Side-chain replacements in a minibinder against an archaeal SH2 domain-containing protein

The target is an SH2 domain-containing protein from Archaea, possibly a single domain of it. Its site combines strands and loops that offer aromatic and aliphatic side chains along with several lysines.

Target sequence: MATELPVAHLESLDPEKTFFVETEDSSFVLHLTKGLFYVRRTTSKDPRYCLVTKINGKNKYKESDLDLYAELSYIHPKLNQEVLGGKIKSVALR

Starting binder, 92 residues: SLPPMTKRQMKRVIRMLLPEKDAEKVIKSIEDMDDNLTESDMKAVFKKIMSILKKILPDLYKLLKKRFKKYGPELLFEIAKFQPEEDDEEEQ

Computed backbone of the complex, before any changes:
């Protein structure tokens, strides 16, 4: 069986930093580059990412805002609206 | 220094930044463009995206305005990388 997320896709992204984030409900991969976080669920079969629009309700976010108990907002592509990613329980820099 | 952006790459940007219904409208509007977009073309399409975002998703508009001012059009290539439209690793 082929992998759900191909190695070539990961190599082509070249982000400045990558974080693995767990919330109460889910787990996510976040990439940081050029001041933007890109997020997707680790269990998703879709290789597409969503832009993080806010951290703790603020769109002027920085890297250090990604921390325990923070909450991400991102645009759900099918709902056409911002959704909450849940409260962060762990953040690990890759 | 920037290579020309393909229409395929620009469609990835559009889908990353806009809700599905609005993204399809913008994609349709660029259908007649050449497959290789100049920097001027890239800026024009980004301006269309931003005019929509200002109305429907103002927090995303504010974030992107600030990042684009700082990083310029190179930002669009980064955005395109995070929305691969084709997955042909399993099927041909």
């Amino acid at each position: 069986m082929a992998t759900e997320l191909p190695v070539a896709h990961l190599e082509s992204l070249d982000p400045e930093k990558t974080f693995f984030v767990e919330t109460e409900d889910s787990s996510f991969v976040l990439h940081l580059t050029k001041g933007l976080f890109y997020v997707r669920r680790t269990t998703s079969k879709d290789p597409r990412y969503c832009l993080v629009t806010k951290i703790n309700g603020k769109n002027k976010y920085k890297e250090s805002d990604l921390d325990l108990y923070a909450e991400l907002s991102y645009i759900h592509p099918k709902l056409n609206q911002e959704v909450l990613g849940g409260k962060i329980k762990s953040v690990a820099l890759r | 220094s920037l290579p020309p952006m393909t229409k395929r790459q620009m469609k990835r940007v559009i889908r990353m930044l806009l809700p599905e219904k609005d993204a399809e409208k913008v994609i349709k509007s660029i259908e007649d463009m050449d497959d290789n977009l100049t920097e001027s073309d890239m800026k024009a399409v980004f301006k269309k995206i931003m005019s929509i975002l200002k109305k429907i998703l103002p927090d995303l508009y504010k974030l992107l305005k600030k990042r684009f001012k700082k990083y310029g059009p190179e930002l669009l290539f980064e955005i395109a990388k995070f929305q691969p439209e084709e997955d042909d690793e399993e099927e041909q």

At the start, binder helices 1 and 5 meet target Tyr38 and Tyr49, and helix 5 also lies against target Lys34. Helix 4 reaches target Leu36, Thr53, Lys54 and the loop from Asn59 to Tyr61. All structures and outcomes here are computed predictions, and none comes from an experiment. Each variant is built on the template, meaning the best design so far, and is compared with it.

1. L57N/L60I/I79V/F82N greatly reduces predicted binding. In the template, binder Leu57, Leu60 and Ile79 touch target Ile75, Thr53 and Tyr38 respectively, while Phe82 nestles among target Leu13, His31, Thr33, Tyr38 and Tyr49. The variant cannot be placed reliably. Making two hydrophobic contacts polar is a likely cause, though no replacement is isolated.

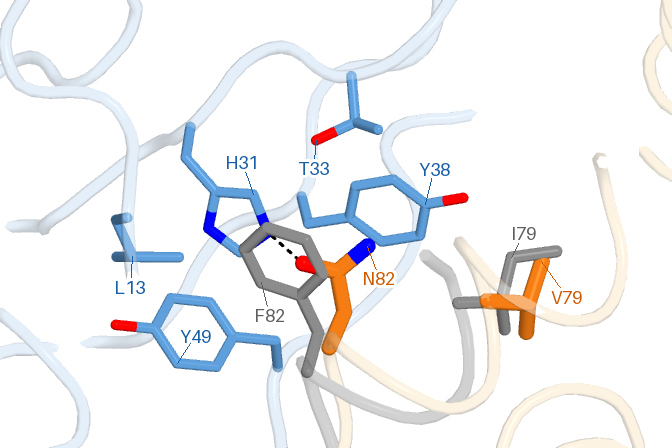
F82N and I79V near target Leu13, His31, Thr33, Tyr38 and Tyr49, with old side chains gray, new ones orange and target residues blue. The close-ups each come from a single predicted structure, whose polar contacts are dashed; the text follows the consensus of the predictions, so the two can differ.

2. K62A/L75R is predicted to be very harmful. Binder Lys62 only grazes target Asn59, whereas Leu75 in helix 5 rests against target Lys34. No dependable complex emerges, perhaps because arginine brings a positive charge up to that lysine.

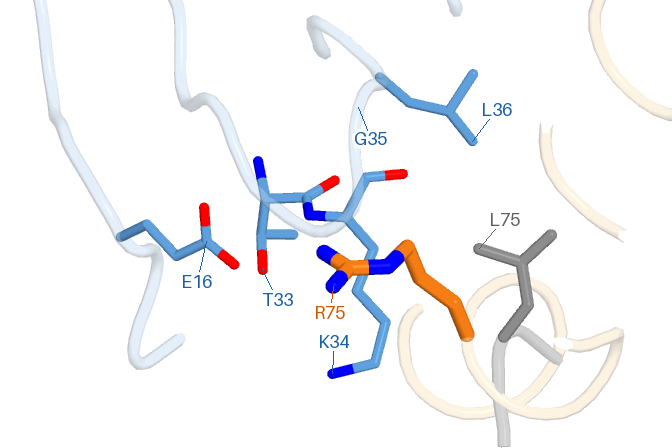
L75R, overlaid on the template's pose, with target Glu16, Thr33, Lys34, Gly35 and Leu36.

3. D59Y/K66R/E78K/E90Q is far inferior by the score, and its binding mode is uncertain. It removes the salt bridge from binder Asp59 to target Lys54 and reverses the charge of Glu78 beside target Lys34. Losing acids that face lysines plausibly matters more than changing binder Glu90, which has no lasting contact.

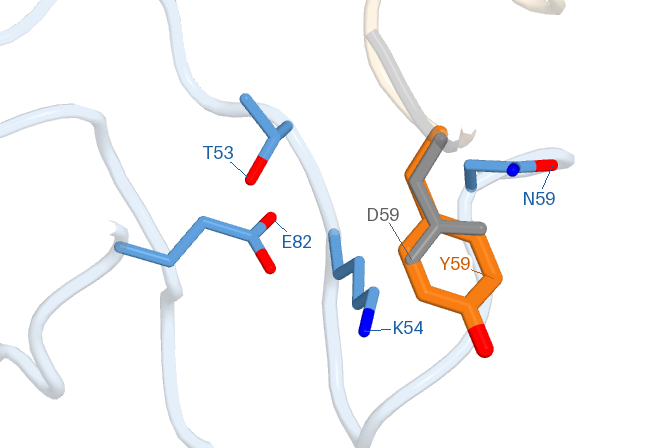
D59Y, superposed on the template's pose, with target Thr53, Lys54, Asn59 and Glu82.

4. With M16L/Y71F/I79V/E85I, predicted affinity decreases. Binder Met16 in helix 1 spans target Tyr38, Tyr49, Cys50 and Leu51, but leucine reaches only Tyr38, a ring that the shortened Val79 scarcely meets. Binder Phe71 keeps the contact with target Lys34, and Ile85 brushes target His9. Thinner hydrophobic packing probably explains the loss.

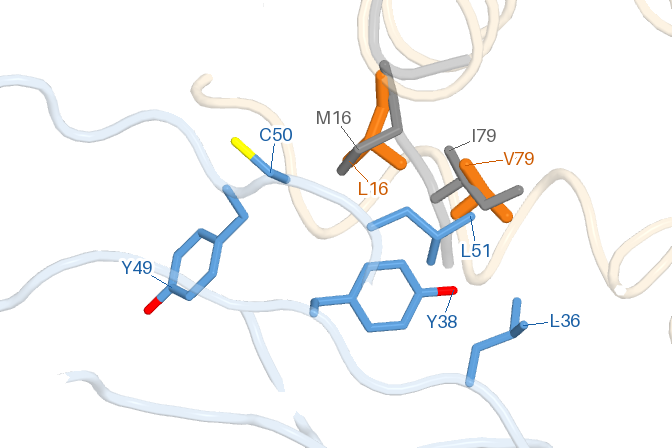
M16L and I79V with target Leu36, Tyr38, Tyr49, Cys50 and Leu51.

5. E78D improves predicted binding and gives the new template. Glutamate at this helix 5 position simply lies against target Lys34; aspartate forms a salt bridge with it and also touches target Thr33. The shorter side chain appears to position the same charge better. Elsewhere, binder Glu20 loses its backbone hydrogen bond to target Asn80.

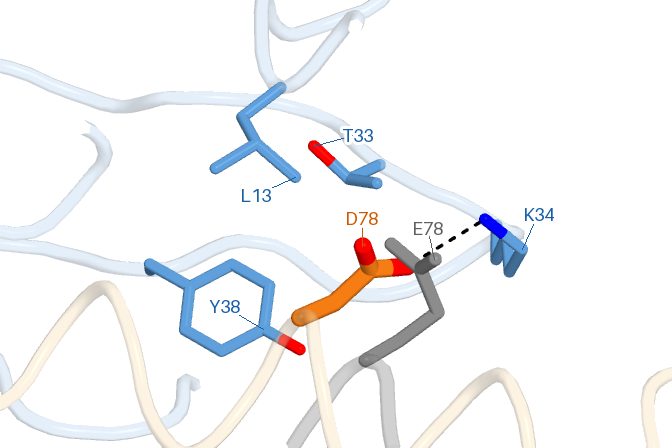
E78D with target Leu13, Thr33, Lys34 and Tyr38.

6. Predicted affinity decreases sharply with L63I/I79E/F82A/E85D, which yields no trustworthy pose. Binder Leu63 normally contacts target Leu36 and Tyr61, and Ile79 and Phe82 both meet target Tyr38. Adding charge beside that tyrosine while removing the phenyl ring could undo the packing there.

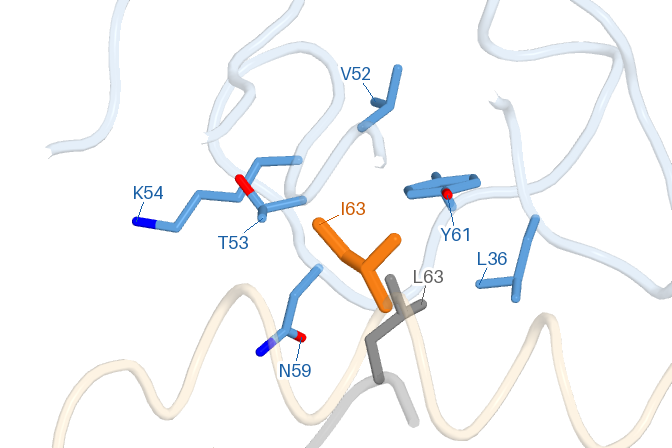
L63I, overlaid on the template's pose, with target Leu36, Val52, Thr53, Lys54, Asn59 and Tyr61.

7. R67F/I79M/F82Q/E91N is predicted to be strongly harmful, and its placement is unresolved. Binder Arg67 in helix 4 hydrogen-bonds to the backbone of target Gly35 and Tyr61, which a phenyl ring cannot do. Glutamine also takes away the aromatic surface at binder position 82. Either loss might be responsible.

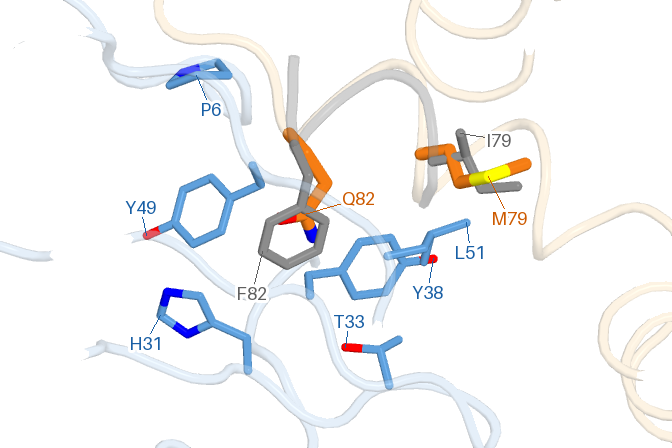
F82Q and I79M with target Pro6, His31, Thr33, Tyr38, Tyr49 and Leu51.

8. M16F/D59E is superior by the score and becomes the template. Binder Phe16 covers the same target residues as methionine, now with a rigid ring. In helix 4, Glu59 keeps the salt bridge to target Lys54, adds a backbone hydrogen bond to Asn59 and extends to Thr53 and Glu82. Binder Leu60 gains target Ile75, while Phe82 loses its backbone hydrogen bond with target Tyr49. Fuller packing may be the benefit, but the two replacements cannot be separated.

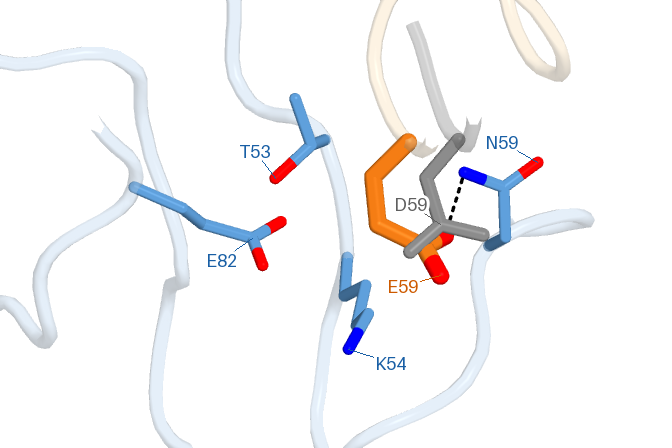
D59E with target Thr53, Lys54, Asn59 and Glu82.

9. Predicted affinity increases with R8K/D41E/K66Q/E90D, and all four replacements enter the template. Only position 66, in helix 4, touches the target consistently. Glutamine stays against target Lys60 without the like charge that lysine carries, and binder Lys81 picks up target Leu13. Relief of repulsion is a reasonable reading, although the other replacements may contribute.

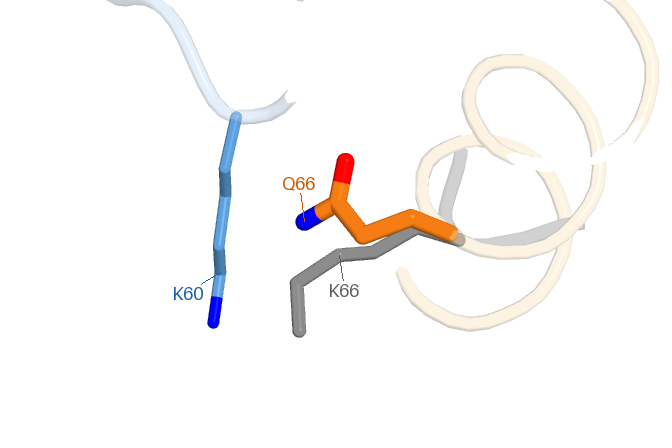
K66Q with target Lys60.

10. L17R alone reduces predicted binding severely. Binder Leu17 in helix 1 hardly reaches target Leu51; arginine contacts target Ile75 but comes near the positive Arg48. Neighbouring binder Phe16 loses target Tyr38, Tyr49 and Cys50. Repulsion and disturbed packing seem to outweigh the contacts gained elsewhere.

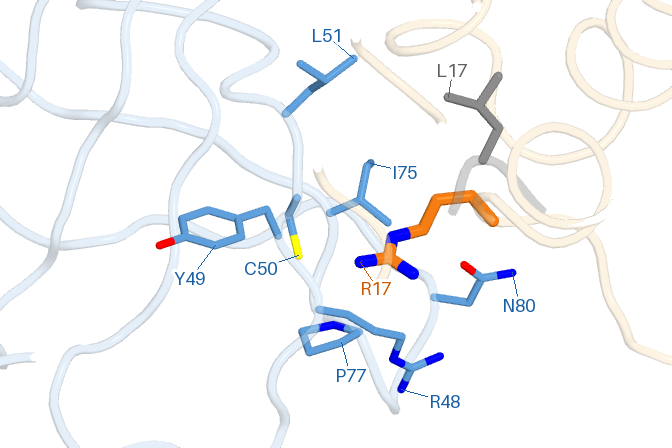
L17R with target Arg48, Tyr49, Cys50, Leu51, Ile75, Pro77 and Asn80.

11. F82G is predicted to be very harmful, leaving no reliable complex. This single replacement strips away the ring that sits against target Leu13, His31, Tyr38 and Tyr49. It shows that the position matters in its own right, though glycine may also loosen helix 5.

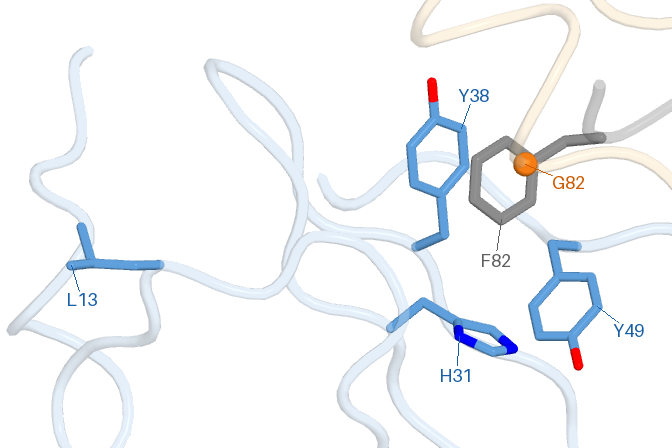
F82G with target Leu13, His31, Tyr38 and Tyr49.

12. By the score, F16M/L57S/E59D/D78E is far inferior. Three replacements restore starting residues, and the pose shifts. Binder Met16 keeps the partners of Phe16, but Glu78 loses the salt bridge to target Lys34, and Asp59 pairs with target Lys54 while giving up its hydrogen bonds to Asn59. Target Ile75 loses binder Leu60 and is only skimmed by Ser57. These losses probably add up.

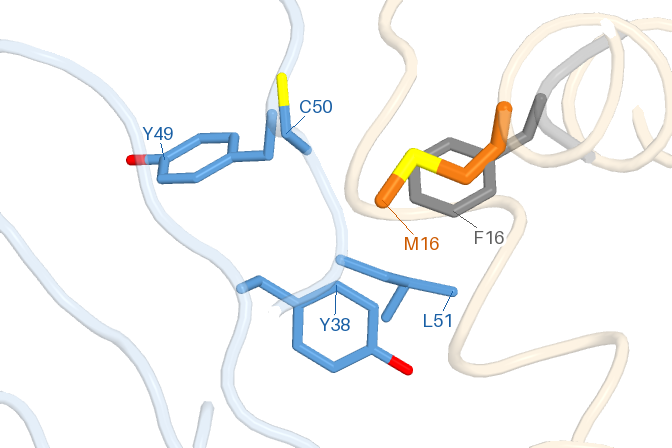
F16M with target Tyr38, Tyr49, Cys50 and Leu51.

13. E59S/F82L brings a large decrease in predicted affinity. Binder Ser59 touches target Thr53 and hydrogen-bonds to Glu82, but lets go of Lys54 and Asn59. Binder Leu82 retains target Leu13 and both tyrosines yet misses His31. Both new side chains may be too small for their sites.

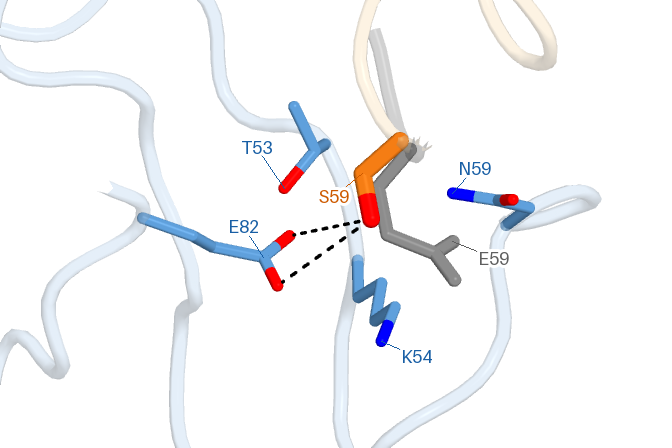
E59S with target Thr53, Lys54, Asn59 and Glu82.

14. Predicted binding is greatly reduced by E59K/F82A, with no well-defined pose. Binder Lys59 would put a positive charge near target Lys54. Judging from variant 11, losing the Phe82 ring could be enough by itself.

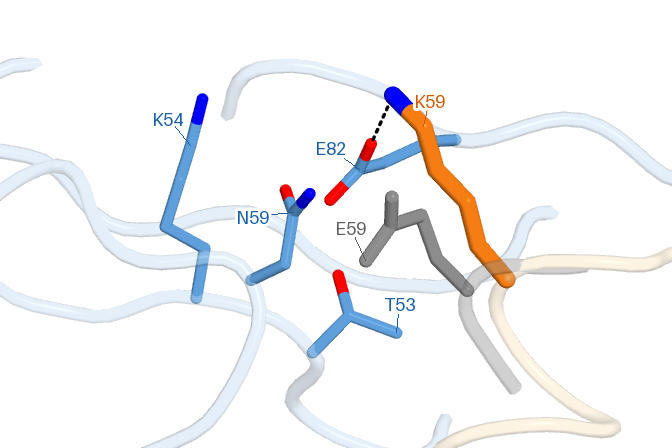
E59K with target Thr53, Lys54, Asn59 and Glu82.

15. L63M/Q66M is predicted to be highly harmful. Binder Met63 trades target Tyr61 for Leu51 and Thr53, and Met66 adds target Asn59. However, the hydrogen bond from binder Arg67 to the target Tyr61 backbone disappears, as does the backbone bond from binder Glu59 to target Asn59. The extra packing seems to unseat helix 4 from this loop.

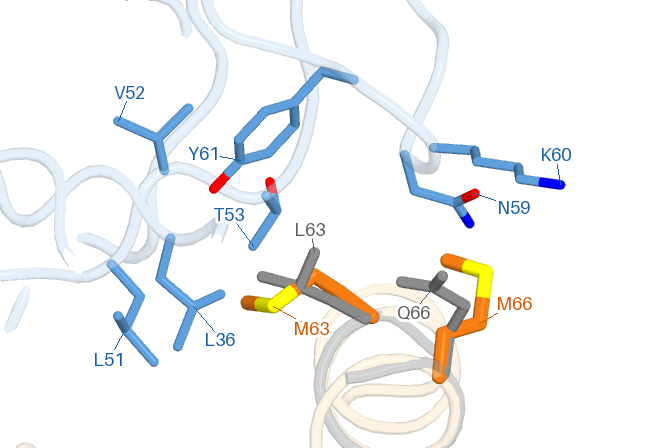
L63M and Q66M with target Leu36, Leu51, Val52, Thr53, Asn59, Lys60 and Tyr61.

16. L17Y is much inferior by the score. Like leucine, tyrosine only grazes target Leu51, so its own contacts do not explain the result. Binder Arg67 loses its bond to target Tyr61 and Lys81 leaves target Leu13, suggesting an indirect effect through the binder's fold.

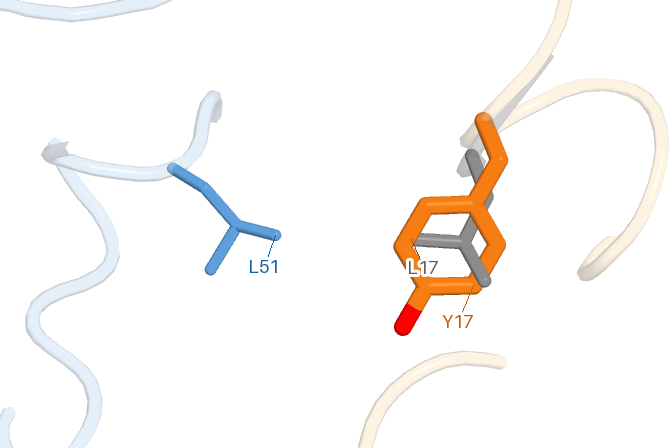
L17Y with target Leu51.

17. Predicted affinity decreases steeply with E59M/L63P. Binder Met59 lies against target Thr53, Ile75 and Glu82 without bonding to Asn59. Pro63 abandons target Leu36 and Tyr61, and binder Arg67 again loses its bond to that tyrosine. Proline probably distorts helix 4, although its share is not isolated.

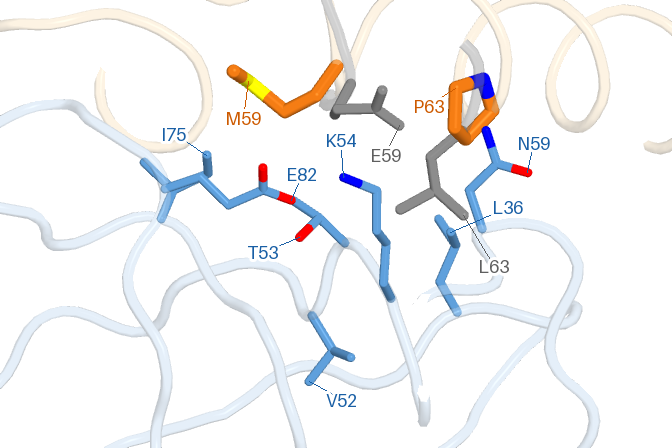
E59M and L63P with target Leu36, Val52, Thr53, Lys54, Asn59, Ile75 and Glu82.

The best design is variant 9, which carries R8K/M16F/D41E/D59E/K66Q/E78D/E90D. It is far superior to the start by the score, and its interface is predicted with confidence.

Final sequence: SLPPMTKKQMKRVIRFLLPEKDAEKVIKSIEDMDDNLTESEMKAVFKKIMSILKKILPELYKLLKQRFKKYGPELLFDIAKFQPEEDDEDEQ

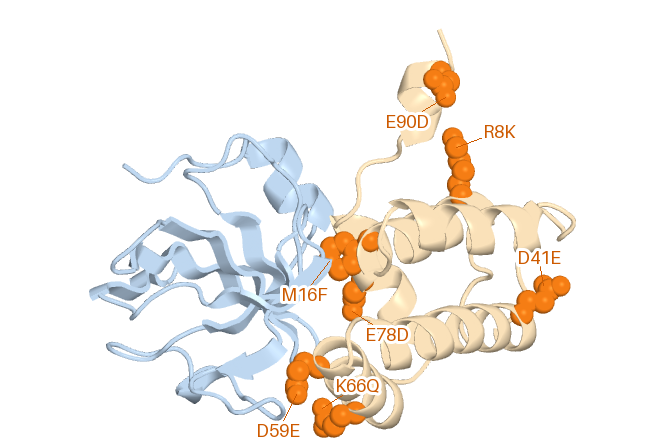
The final complex, with the target pale blue, the binder pale orange and side chains that differ from the start as orange spheres.

Against this target, the predictions favor large hydrophobic side chains around target Tyr38 and Tyr49: phenylalanine at binder position 82, supported by Ile79, and phenylalanine at 16, where methionine covers the same patch. Beside the target's lysines they favor acidic or neutral binder residues, with Asp78 at Lys34, Glu59 at Lys54 and Asn59, and Gln66 at Lys60. Of these three, only the gain from Asp78 is isolated.

The favored design also keeps binder Leu57 and Leu60 on target Ile75, Leu75 against target Lys34, and Leu63 and Arg67 holding helix 4 to target Leu36 and Tyr61. Single replacements argue against removing the ring at binder position 82 and against larger, more polar residues in place of Leu17, despite its slight contact. Combined replacements suggest also avoiding positive charge facing the lysines, polar residues at the hydrophobic contacts, proline in helix 4, and packing gained at the expense of hydrogen bonds to the target's Asn59 to Tyr61 loop.